# An antibody Fv against a bacterial DUF2620 domain-containing protein

The target was a bacterial DUF2620 domain-containing protein, possibly a single domain of it: MKKIVIGGQIDKNEVKDLVEKFSEGQFEIDIKSDLDAAMAVKSGQADYYVGACNTGGGGALAMALALLGRENCVTVSMPGNVMPEAEIRENVQSGKTAFGFTAQHKETVIPIIMDELKKTII

The starting Fv, with its heavy chain (HC) and light chain (LC) each numbered sequentially: VH: QVQLQQSDAELVKPGASVKISCKASGYTFPNREFHWVKQKPEQGLEWIGYINSKFDNTKYNEKFKGKATLTADKSSSTAYMQLNSLTSEDSAVYFCKMTRGAYWGQGTTLTVSS VL: DIVMTQSQKFMSTSLGNRVSVTCKASQNINELLAWFQQKPGQSPKTLIYSASRRASGVPDRFTGSGSGTDFTLTINNVQSEDLAEYFCQQYYTPPLTFGGGTKLEIK

A model of the two together, with the target as the first chain:
């Protein structure tokens, strides 16, 4: 099975629960520190990184940006600003492997990300 | 619109090698898996393996290790499968399939004749 | 290796009928099952993924169901263009494996 690692700064258990719910048994899911999560994706031990913070991608994606590069990472929400659904889908479709967002938006963005990721593995 | 165009049918001698291509068009070639499938009449479909062009990693069906070699050229959006030491058992139609939208190539017929 | 079994190699039906094609996995594969349609002389076409989700452009009369080891493709209101062979495939773990296929004939 493809593997998603949960990183980020906050709400790791809540993010994992949502990712598990919307994965529908199609992904293996682990929580790791930001460094270990980014390293797991870089080495191919994991396929995707998902993480939350209070300020969107900055705190959630710091290690992912450093190790995977900006072209592989996307911030899908910030305080007061959620990326439109179509744009979130386009970023998953383009092959991004690391997704950061504001924890308040986890219920909005995770279902969209997971719907597109399930299409990726078929 | 995304399309997969495979190379033309091949007629080859036993012991030779062949390289089948699968060119994706209509998009950029990021993090996707190109799968290869063998179809013989009466034997159904067999999965050969895949290549992920972004991370350059492969997985093979153990049955095809040493027989098939999967490569990709990101600059041309083309996946390749090389088949070595051909025998009549390798005569089949070979399909490529790209993940994410499940696009299939038209198939490449390989005939290995003595 | 996970063995995918389609116990019915051939099925016959009439236009407008409902048919069910079954597929059994030798072990639990969750919902990581796809159904493909292959018309004579053509490449396969993806009908169903994730056991029950229709691929883009697939008519509503095709439905998938099941989880774990037992899976069903149901074709409601069979049309003449549904003359094809139908394959299941698991993508839970490599090697990815296909069922032996079910050929649908229309009387």
């Amino acid at each position: 099975m493809k593997k998603i690692v949960i990183g980020g700064q906050i709400d790791k258990n809540e993010v994992k629960d949502l990712v598990e719910k919307f994965s529908e048994g199609q992904f293996e899911i682990d929580i790791k520190s930001d460094l270990d999560a980014a390293m797991a994706v870089k080495s191919g031990q994991a396929d995707y990184y998902v993480g939350a913070c209070n300020t969107g991608g900055g705190g959630a994606l710091a290690m992912a940006l450093a190790l995977l590069g900006r072209e592989n990472c996307v911030t899908v929400s910030m305080p007061g600003n959620v990326m439109p659904e179509a744009e979130i889908r386009e970023n998953v479709q383009s092959g991004k492997t690391a997704f950061g967002f504001t924890a308040q938006h986890k219920e909005t963005v995770i279902p969209i990300i997971m719907d597109e990721l399930k299409k990726t593995i078929i | 619109q995304v399309q997969l165009q495979q190379s033309d049918a091949e007629l080859v001698k036993p012991g030779a090698s062949v390289k089948i291509s699968c060119k994706a068009s209509g998009y950029t070639f990021p993090n996707r898996e190109f799968h290869w499938v063998k179809q013989k009449p009466e034997q159904g479909l067999e999965w050969i393996g895949y290549i992920n062009s972004k991370f350059d990693n492969t997985k093979y069906n153990e049955k095809f290790k040493g027989k098939a070699t999967l490569t990709a050229d990101k600059s041309s959006s083309t996946a390749y499968m090389q088949l070595n030491s051909l025998t009549s058992e390798d005569s089949a139609v070979y399909f490529c399939k790209m993940t994410r939208g499940a696009y299939w190539g038209q198939g490449t017929t390989l005939t290995v004749s003595s | 290796d996970i063995v995918m079994t389609q116990s019915q190699k051939f099925m016959s039906t009439s236009l407008g009928n409902r048919v069910s094609v079954t597929c059994k996995a030798s072990q639990n594969i969750n919902e990581l099952l796809a159904w493909f349609q292959q018309k004579p002389g053509q490449s396969p076409k993806t009908l169903i993924y994730s056991a029950s989700r229709r691929a883009s452009g697939v008519p509503d009369r095709f439905t998938g169901s099941g989880s774990g080891t037992d899976f069903t493709l149901t074709i409601n209101n069979v049309q003449s263009e549904d003359l094809a062979e139908y394959f299941c495939q698991q993508y839970y773990t490599p090697p990815l494996t296909f069922g032996g296929g079910t050929k649908l004939e229309i009387k």

All structures and binding changes here came from a model's predictions for each variant, and none was measured.

## 1. LC Y91D and LC Y92N

The predicted affinity conferred by LC Y91D with LC Y92N trailed far behind that of the starting Fv, which remained the working design. LC Y91 had packed against target I121 and I122, at the C-terminus, while LC Y92 had rested on target M1 and shared a backbone hydrogen bond with it. The variant had no reliable pose. Aspartate is a poor partner for isoleucine, but the two substitutions could not be judged separately.

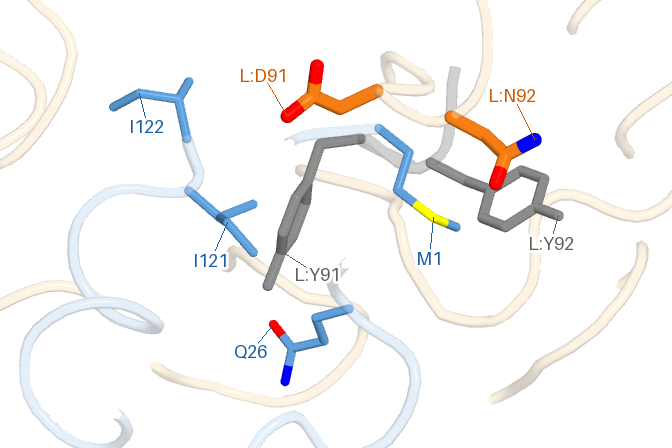
LC Y91D and LC Y92N beside target M1, Q26, I121 and I122, with old side chains gray, new ones orange and target residues blue. Only one of the repeated predictions is pictured each time, with dashes for its possible hydrogen bonds; some don't hold up in repeat predictions, and the text doesn't count them.

## 2. HC P30V and LC Y91R

When HC P30V and LC Y91R were applied, contact with the target was predicted to weaken, and both were dropped. HC P30 had only grazed target S94 and G95, and the variant could not be placed with confidence. Setting a charge against the isoleucines that LC Y91 had covered was a plausible cause, although losing the proline's rigidity may also have mattered.

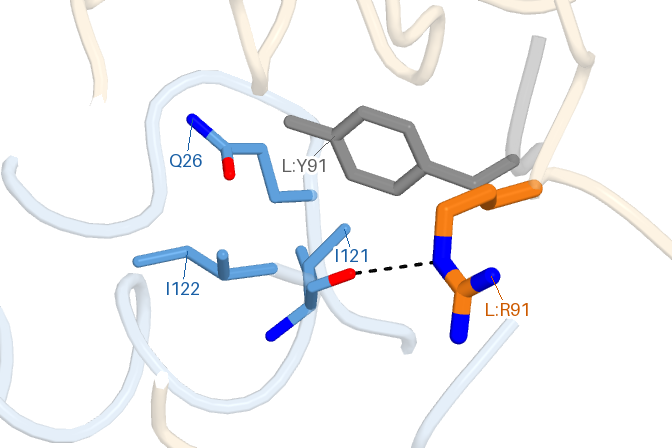
LC Y91R with target Q26, I121 and I122.

## 3. HC T99L

Under HC T99L, the modelled interface became much weaker, so threonine stayed. HC T99 had packed against target I122, and no dependable pose emerged with leucine. Although more hydrophobic, leucine is longer and branches farther from the backbone, so it may have crowded the target's C-terminus.

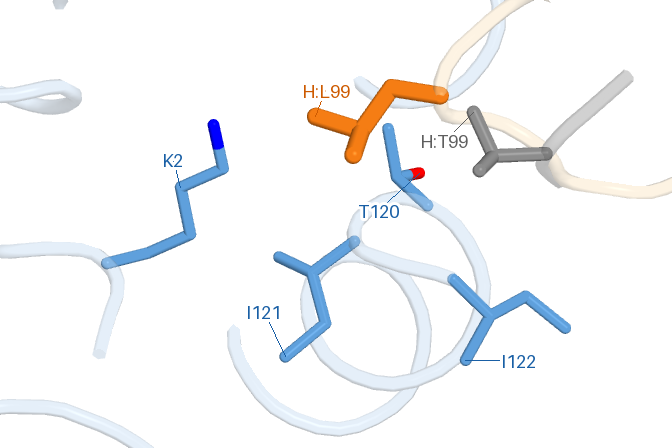
HC T99L with target K2, T120, I121 and I122.

## 4. HC E33N and LC Y92F

With HC E33N and LC Y92F, the target was expected to be held far more weakly, and neither was kept. The binding arrangement became uncertain. Neutral asparagine could not reproduce the salt bridge from HC E33 to target K2, whereas phenylalanine preserved the ring that had lain against target M1. The lost charge was the likelier cause, though it was not isolated.

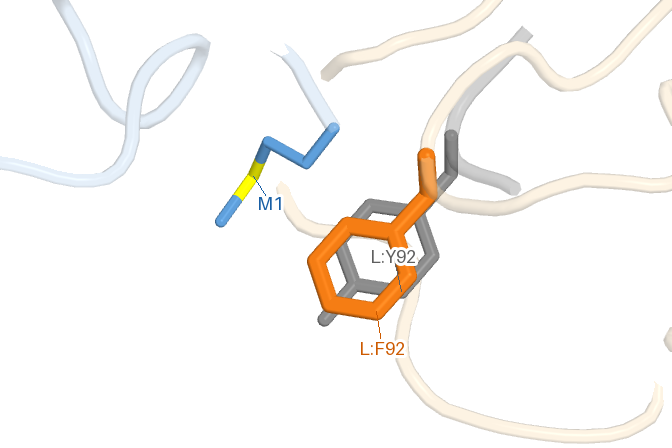
LC Y92F with target M1.

## 5. LC Y92L

The computed affinity conferred by LC Y92L roughly equalled that of the working design, which kept its tyrosine. Leucine retained both the packing and the backbone hydrogen bond with target M1, although LC L32 lost touch with that methionine. An aromatic ring thus appeared unnecessary here.

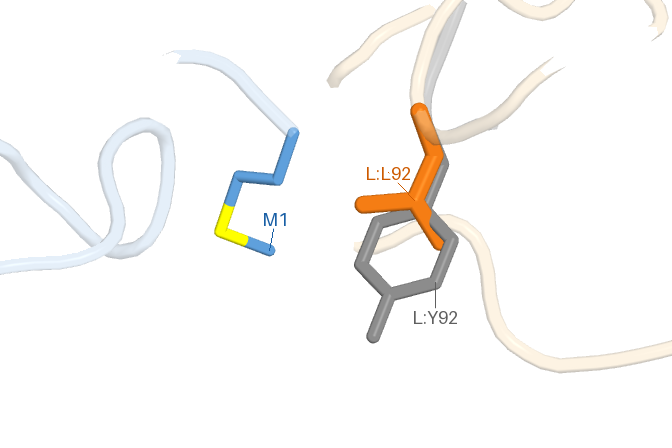
LC Y92L with target M1.

## 6. LC S50Y

When LC S50Y was applied, predicted contact with the target weakened sharply, and it was discarded. LC S50 had hydrogen-bonded to target Q26, and the variant yielded no trustworthy pose. Tyrosine also offers a hydroxyl, but at the end of a large ring that probably did not fit where serine had.

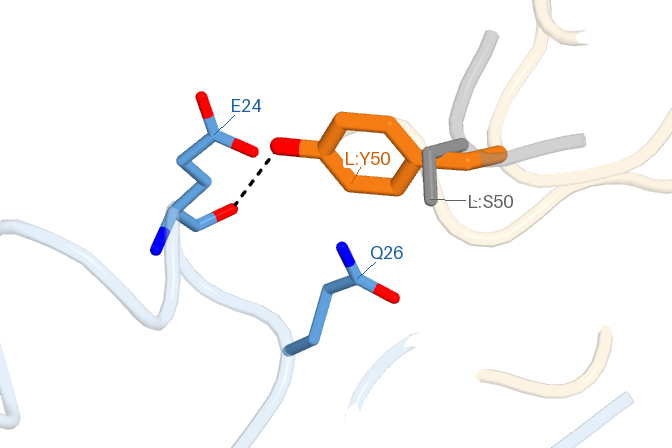
LC S50Y with target E24 and Q26.

## 7. HC K54Q

Under HC K54Q, the interface was predicted to become stronger, and the variant became the working design. The lysine had hydrogen-bonded to target N72, whereas glutamine merely brushed target E71 and N72. The gains lay elsewhere: HC N31 packed on target T97, HC F55 met target L68, and HC R100 hydrogen-bonded to target Y48. The shorter, neutral side chain may have let the surrounding loops settle more favorably.

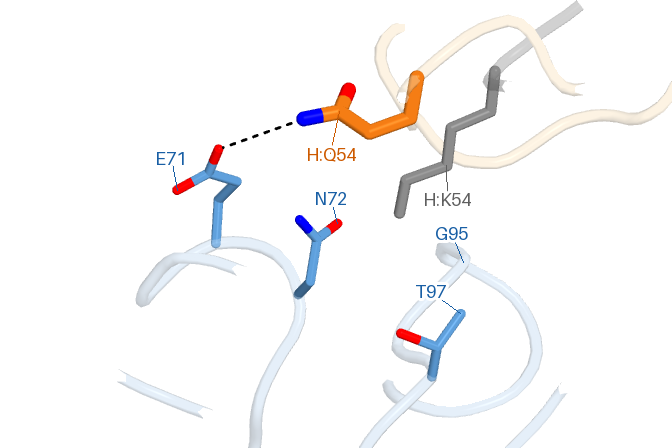
HC K54Q with target E71, N72, G95 and T97.

## 8. HC F29Y and HC N57G

With HC F29Y and HC N57G, the target was held more weakly in the model, and the pair was set aside. HC Y29 packed on target Q93 and S94, where phenylalanine had only skimmed S94. Glycine, however, gave up the hydrogen bond from HC N57 to the backbone of target K42 and its packing on target S43 and G44. The contacts gained in design 7 also vanished. These losses apparently outweighed the new packing, though neither substitution was tested alone.

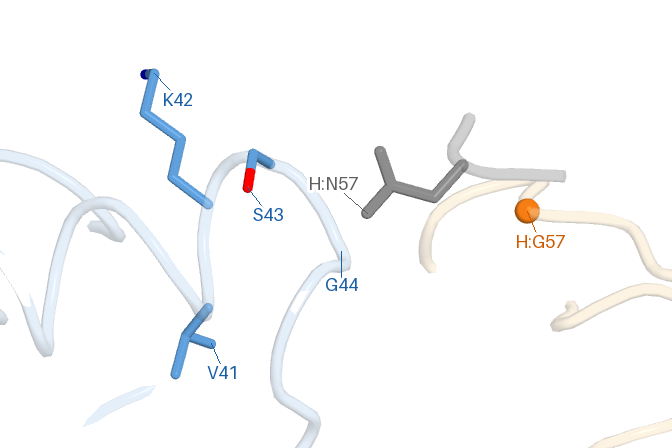
HC N57G with target V41, K42, S43 and G44.

## 9. LC L32V

The affinity predicted for LC L32V about matched that of the working design, so leucine remained. Valine still packed on target Q26 but no longer reached target M1. Other contacts shifted in both directions: the backbone of LC E31 gained a hydrogen bond to target Q26, for example, while HC R100 lost its bond to target Y48. A slightly smaller aliphatic residue seemed acceptable.

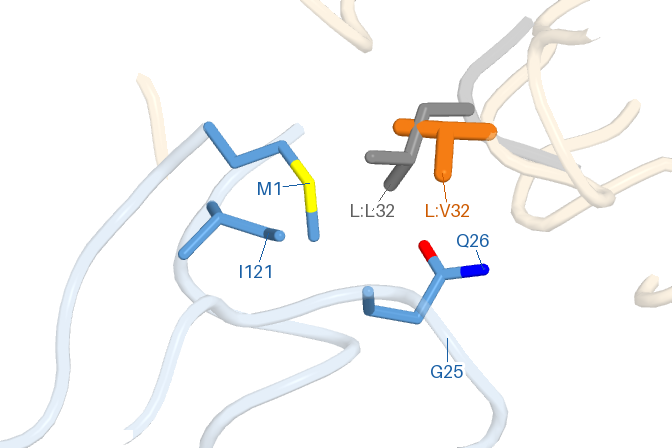
LC L32V with target M1, G25, Q26 and I121.

## 10. HC R100G and LC A55L

When HC R100G and LC A55L were applied, contact with the target was expected to strengthen, and both entered the working design. The arginine had hydrogen-bonded to target Y48 and the backbone of V92, and packed on target G95 and T120. Glycine instead bonded through its backbone to target Q93 and to the backbone of T120 and I122. LC L55 packed on target I122, where alanine had made no lasting contact.

HC A102 gained packing and a backbone bond with target I122, and HC T99 reached target I121, while LC A34 lost target I122 and LC Y91 lost target I121. Glycine may have let CDR-H3 lie closer to the C-terminus as leucine helped enclose it, but the credit belonged to the pair.

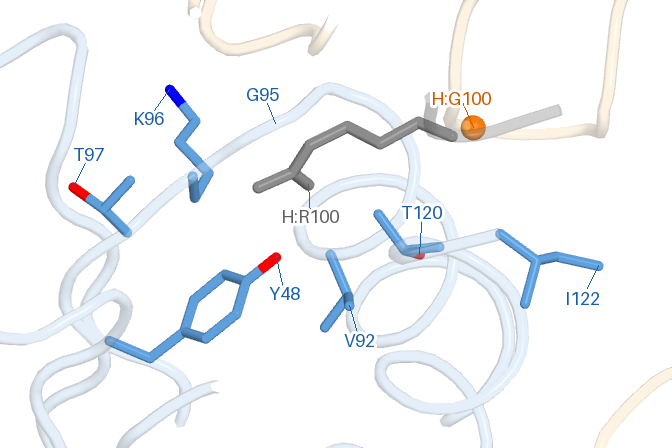
HC R100G with target Y48, V92, G95, K96, T97, T120 and I122.

## 11. LC L32Y

Under LC L32Y, the computed interface became far weaker, and the substitution was rejected. Leucine had packed against target M1 and Q26, but with tyrosine no pose was credible. Since valine had been tolerated, the ring was probably too bulky for this space.

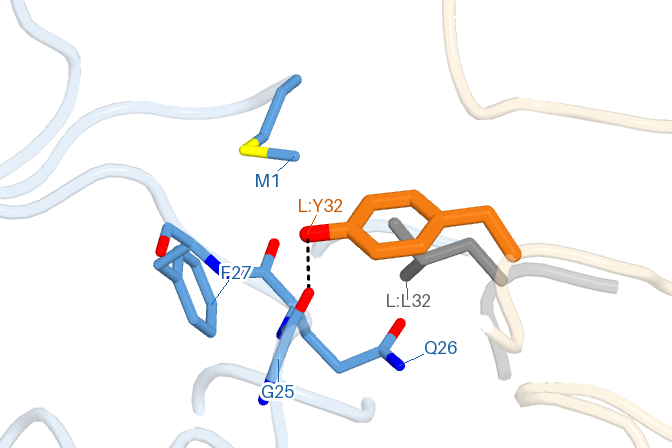
LC L32Y with target M1, G25, Q26 and F27.

## 12. HC E33Y

With HC E33Y, the predicted hold on the target was much looser, so glutamate was retained. It had formed a salt bridge with target K2 despite lying near the like-charged target D47. Tyrosine packed on K2 and hydrogen-bonded to D47, while HC G100 lost its bond to target Q93. The new contacts apparently could not replace the charge pair, a reading consistent with design 4.

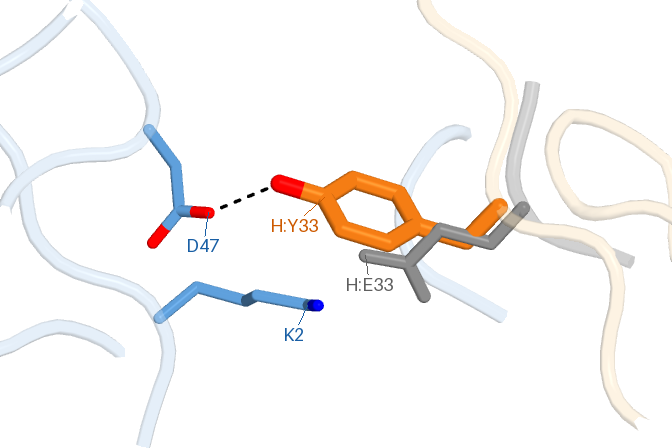
HC E33Y with target K2 and D47.

## 13. HC G101T and LC Y49F

The modelled affinity conferred by HC G101T with LC Y49F trailed that of the working design, and neither was carried forward. Phenylalanine preserved the packing on target K118, K119 and I122, and threonine, like glycine, hardly touched I122. However, HC G100 lost its bond to target Q93, HC A102 lost its grip on target I122, and LC R53 came near the like-charged target K119. A branched side chain may have distorted CDR-H3, though a role for the missing tyrosine hydroxyl could not be excluded.

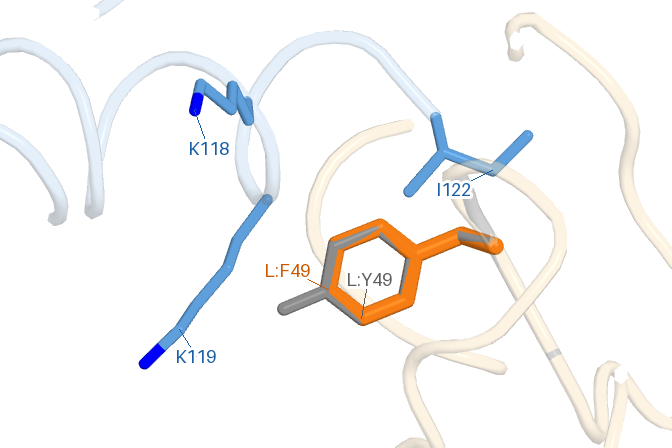
LC Y49F with target K118, K119 and I122.

## 14. LC N30E

When LC N30E was applied, contact with the target was computed to weaken, and asparagine stayed. LC N30 had packed on target G25 and hydrogen-bonded to its backbone, whereas glutamate made only glancing contact with target M1 and G25. An amide can donate a hydrogen bond to a backbone carbonyl and a carboxylate cannot, which may explain the loss.

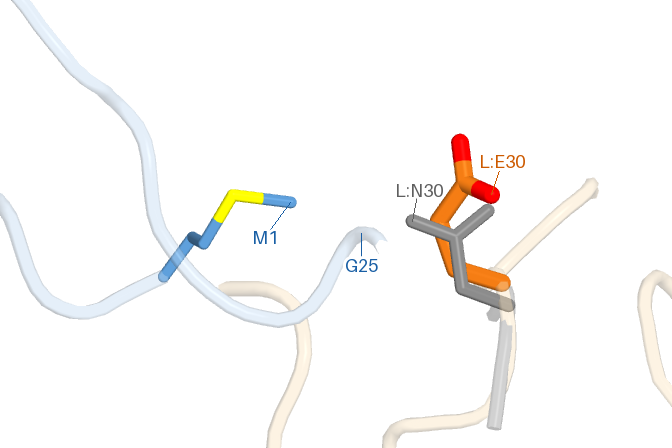
LC N30E with target M1 and G25.

## 15. HC N52K

Under HC N52K, the predicted interface became stronger, and the lysine joined the working design. Asparagine had made no persistent contact, but lysine formed a salt bridge with target D47. HC Q54 now packed on target N72 and hydrogen-bonded to N72 and T97, although LC N30 lost its packing on target G25. The positive charge may also have eased repulsion between target D47 and HC E33.

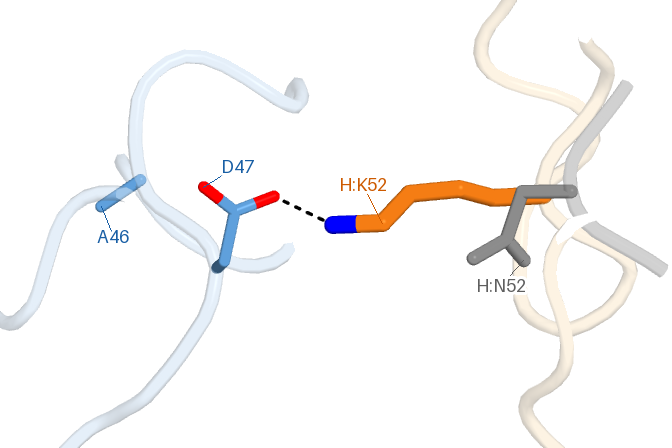
HC N52K with target A46 and D47.

## 16. HC F55E and LC Y49D

With HC F55E and LC Y49D, the target was predicted to be held far more weakly, and both were abandoned. HC F55 had packed on target K42 and L68, and LC Y49 on target K118, K119 and I122. No convincing pose remained. Acids might seem suited to these lysines, but the rings had probably supplied nonpolar cover that carboxylates could not. The share due to each substitution was unresolved.

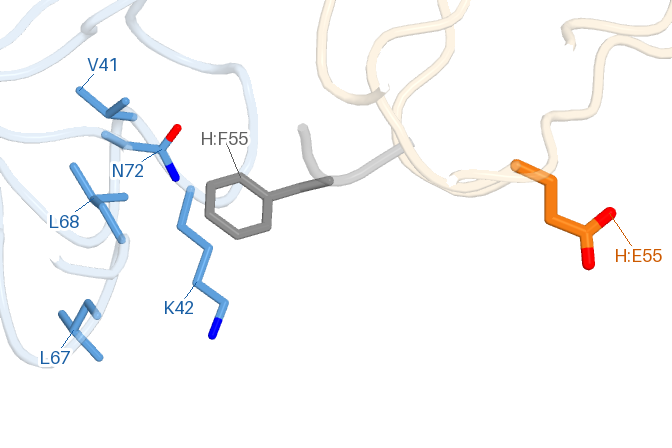
HC F55E, laid onto the earlier design's pose, with target V41, K42, L67, L68 and N72.

## 17. LC Y92K

The expected affinity conferred by LC Y92K was about level with that of the working design, which went unchanged. Lysine kept the backbone hydrogen bond and packing with target M1, while HC K52 came close to the like-charged target K2. As with leucine, the main chain and an aliphatic stretch of side chain seemed sufficient.

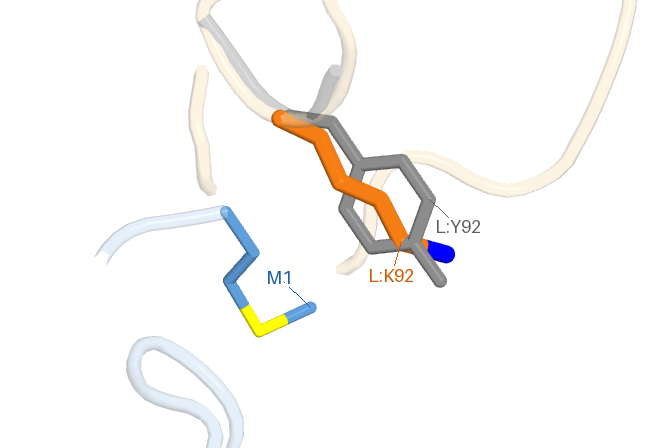
LC Y92K with target M1.

## The final design and what the target favored

The best design overall was design 15, which carried HC N52K, HC K54Q, HC R100G and LC A55L and was predicted to bind far better than the starting Fv, with a confidently modelled interface.

Its sequence was: VH: QVQLQQSDAELVKPGASVKISCKASGYTFPNREFHWVKQKPEQGLEWIGYIKSQFDNTKYNEKFKGKATLTADKSSSTAYMQLNSLTSEDSAVYFCKMTGGAYWGQGTTLTVSS VL: DIVMTQSQKFMSTSLGNRVSVTCKASQNINELLAWFQQKPGQSPKTLIYSASRRLSGVPDRFTGSGSGTDFTLTINNVQSEDLAEYFCQQYYTPPLTFGGGTKLEIK

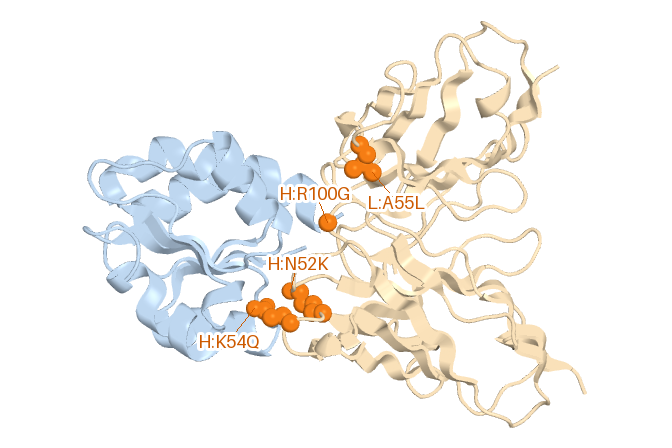
The whole final complex, with the target pale blue, the binder pale orange and side chains that differ from the start as orange spheres.

The predictions favored a close fit around the target's C-terminus, I121 and I122. This came from threonine at HC 99, backbone hydrogen bonds from HC G100, G101 and A102, and nonpolar cover from LC Y49 and Y91, with leucine at LC 55 introduced alongside HC G100. They also favored complementary charges, with glutamate at HC 33 for target K2 and lysine at HC 52 for target D47.

Around these, the preferred design placed neutral amides at HC 54, HC 57 and LC 30, a ring at HC 55 against target K42 and L68, and serine at LC 50 and a modest aliphatic residue at LC 32 against target Q26. LC 92 was permissive, accepting tyrosine, leucine or lysine beside target M1.

The predictions argued against added bulk at HC 99, LC 32 and LC 50, loss of the charge at HC 33, and an acid at LC 30. Less certainly, because the evidence came from paired substitutions, they disfavored glycine at HC 57, threonine at HC 101, and charged replacements for the rings at HC 55, LC 49 and LC 91.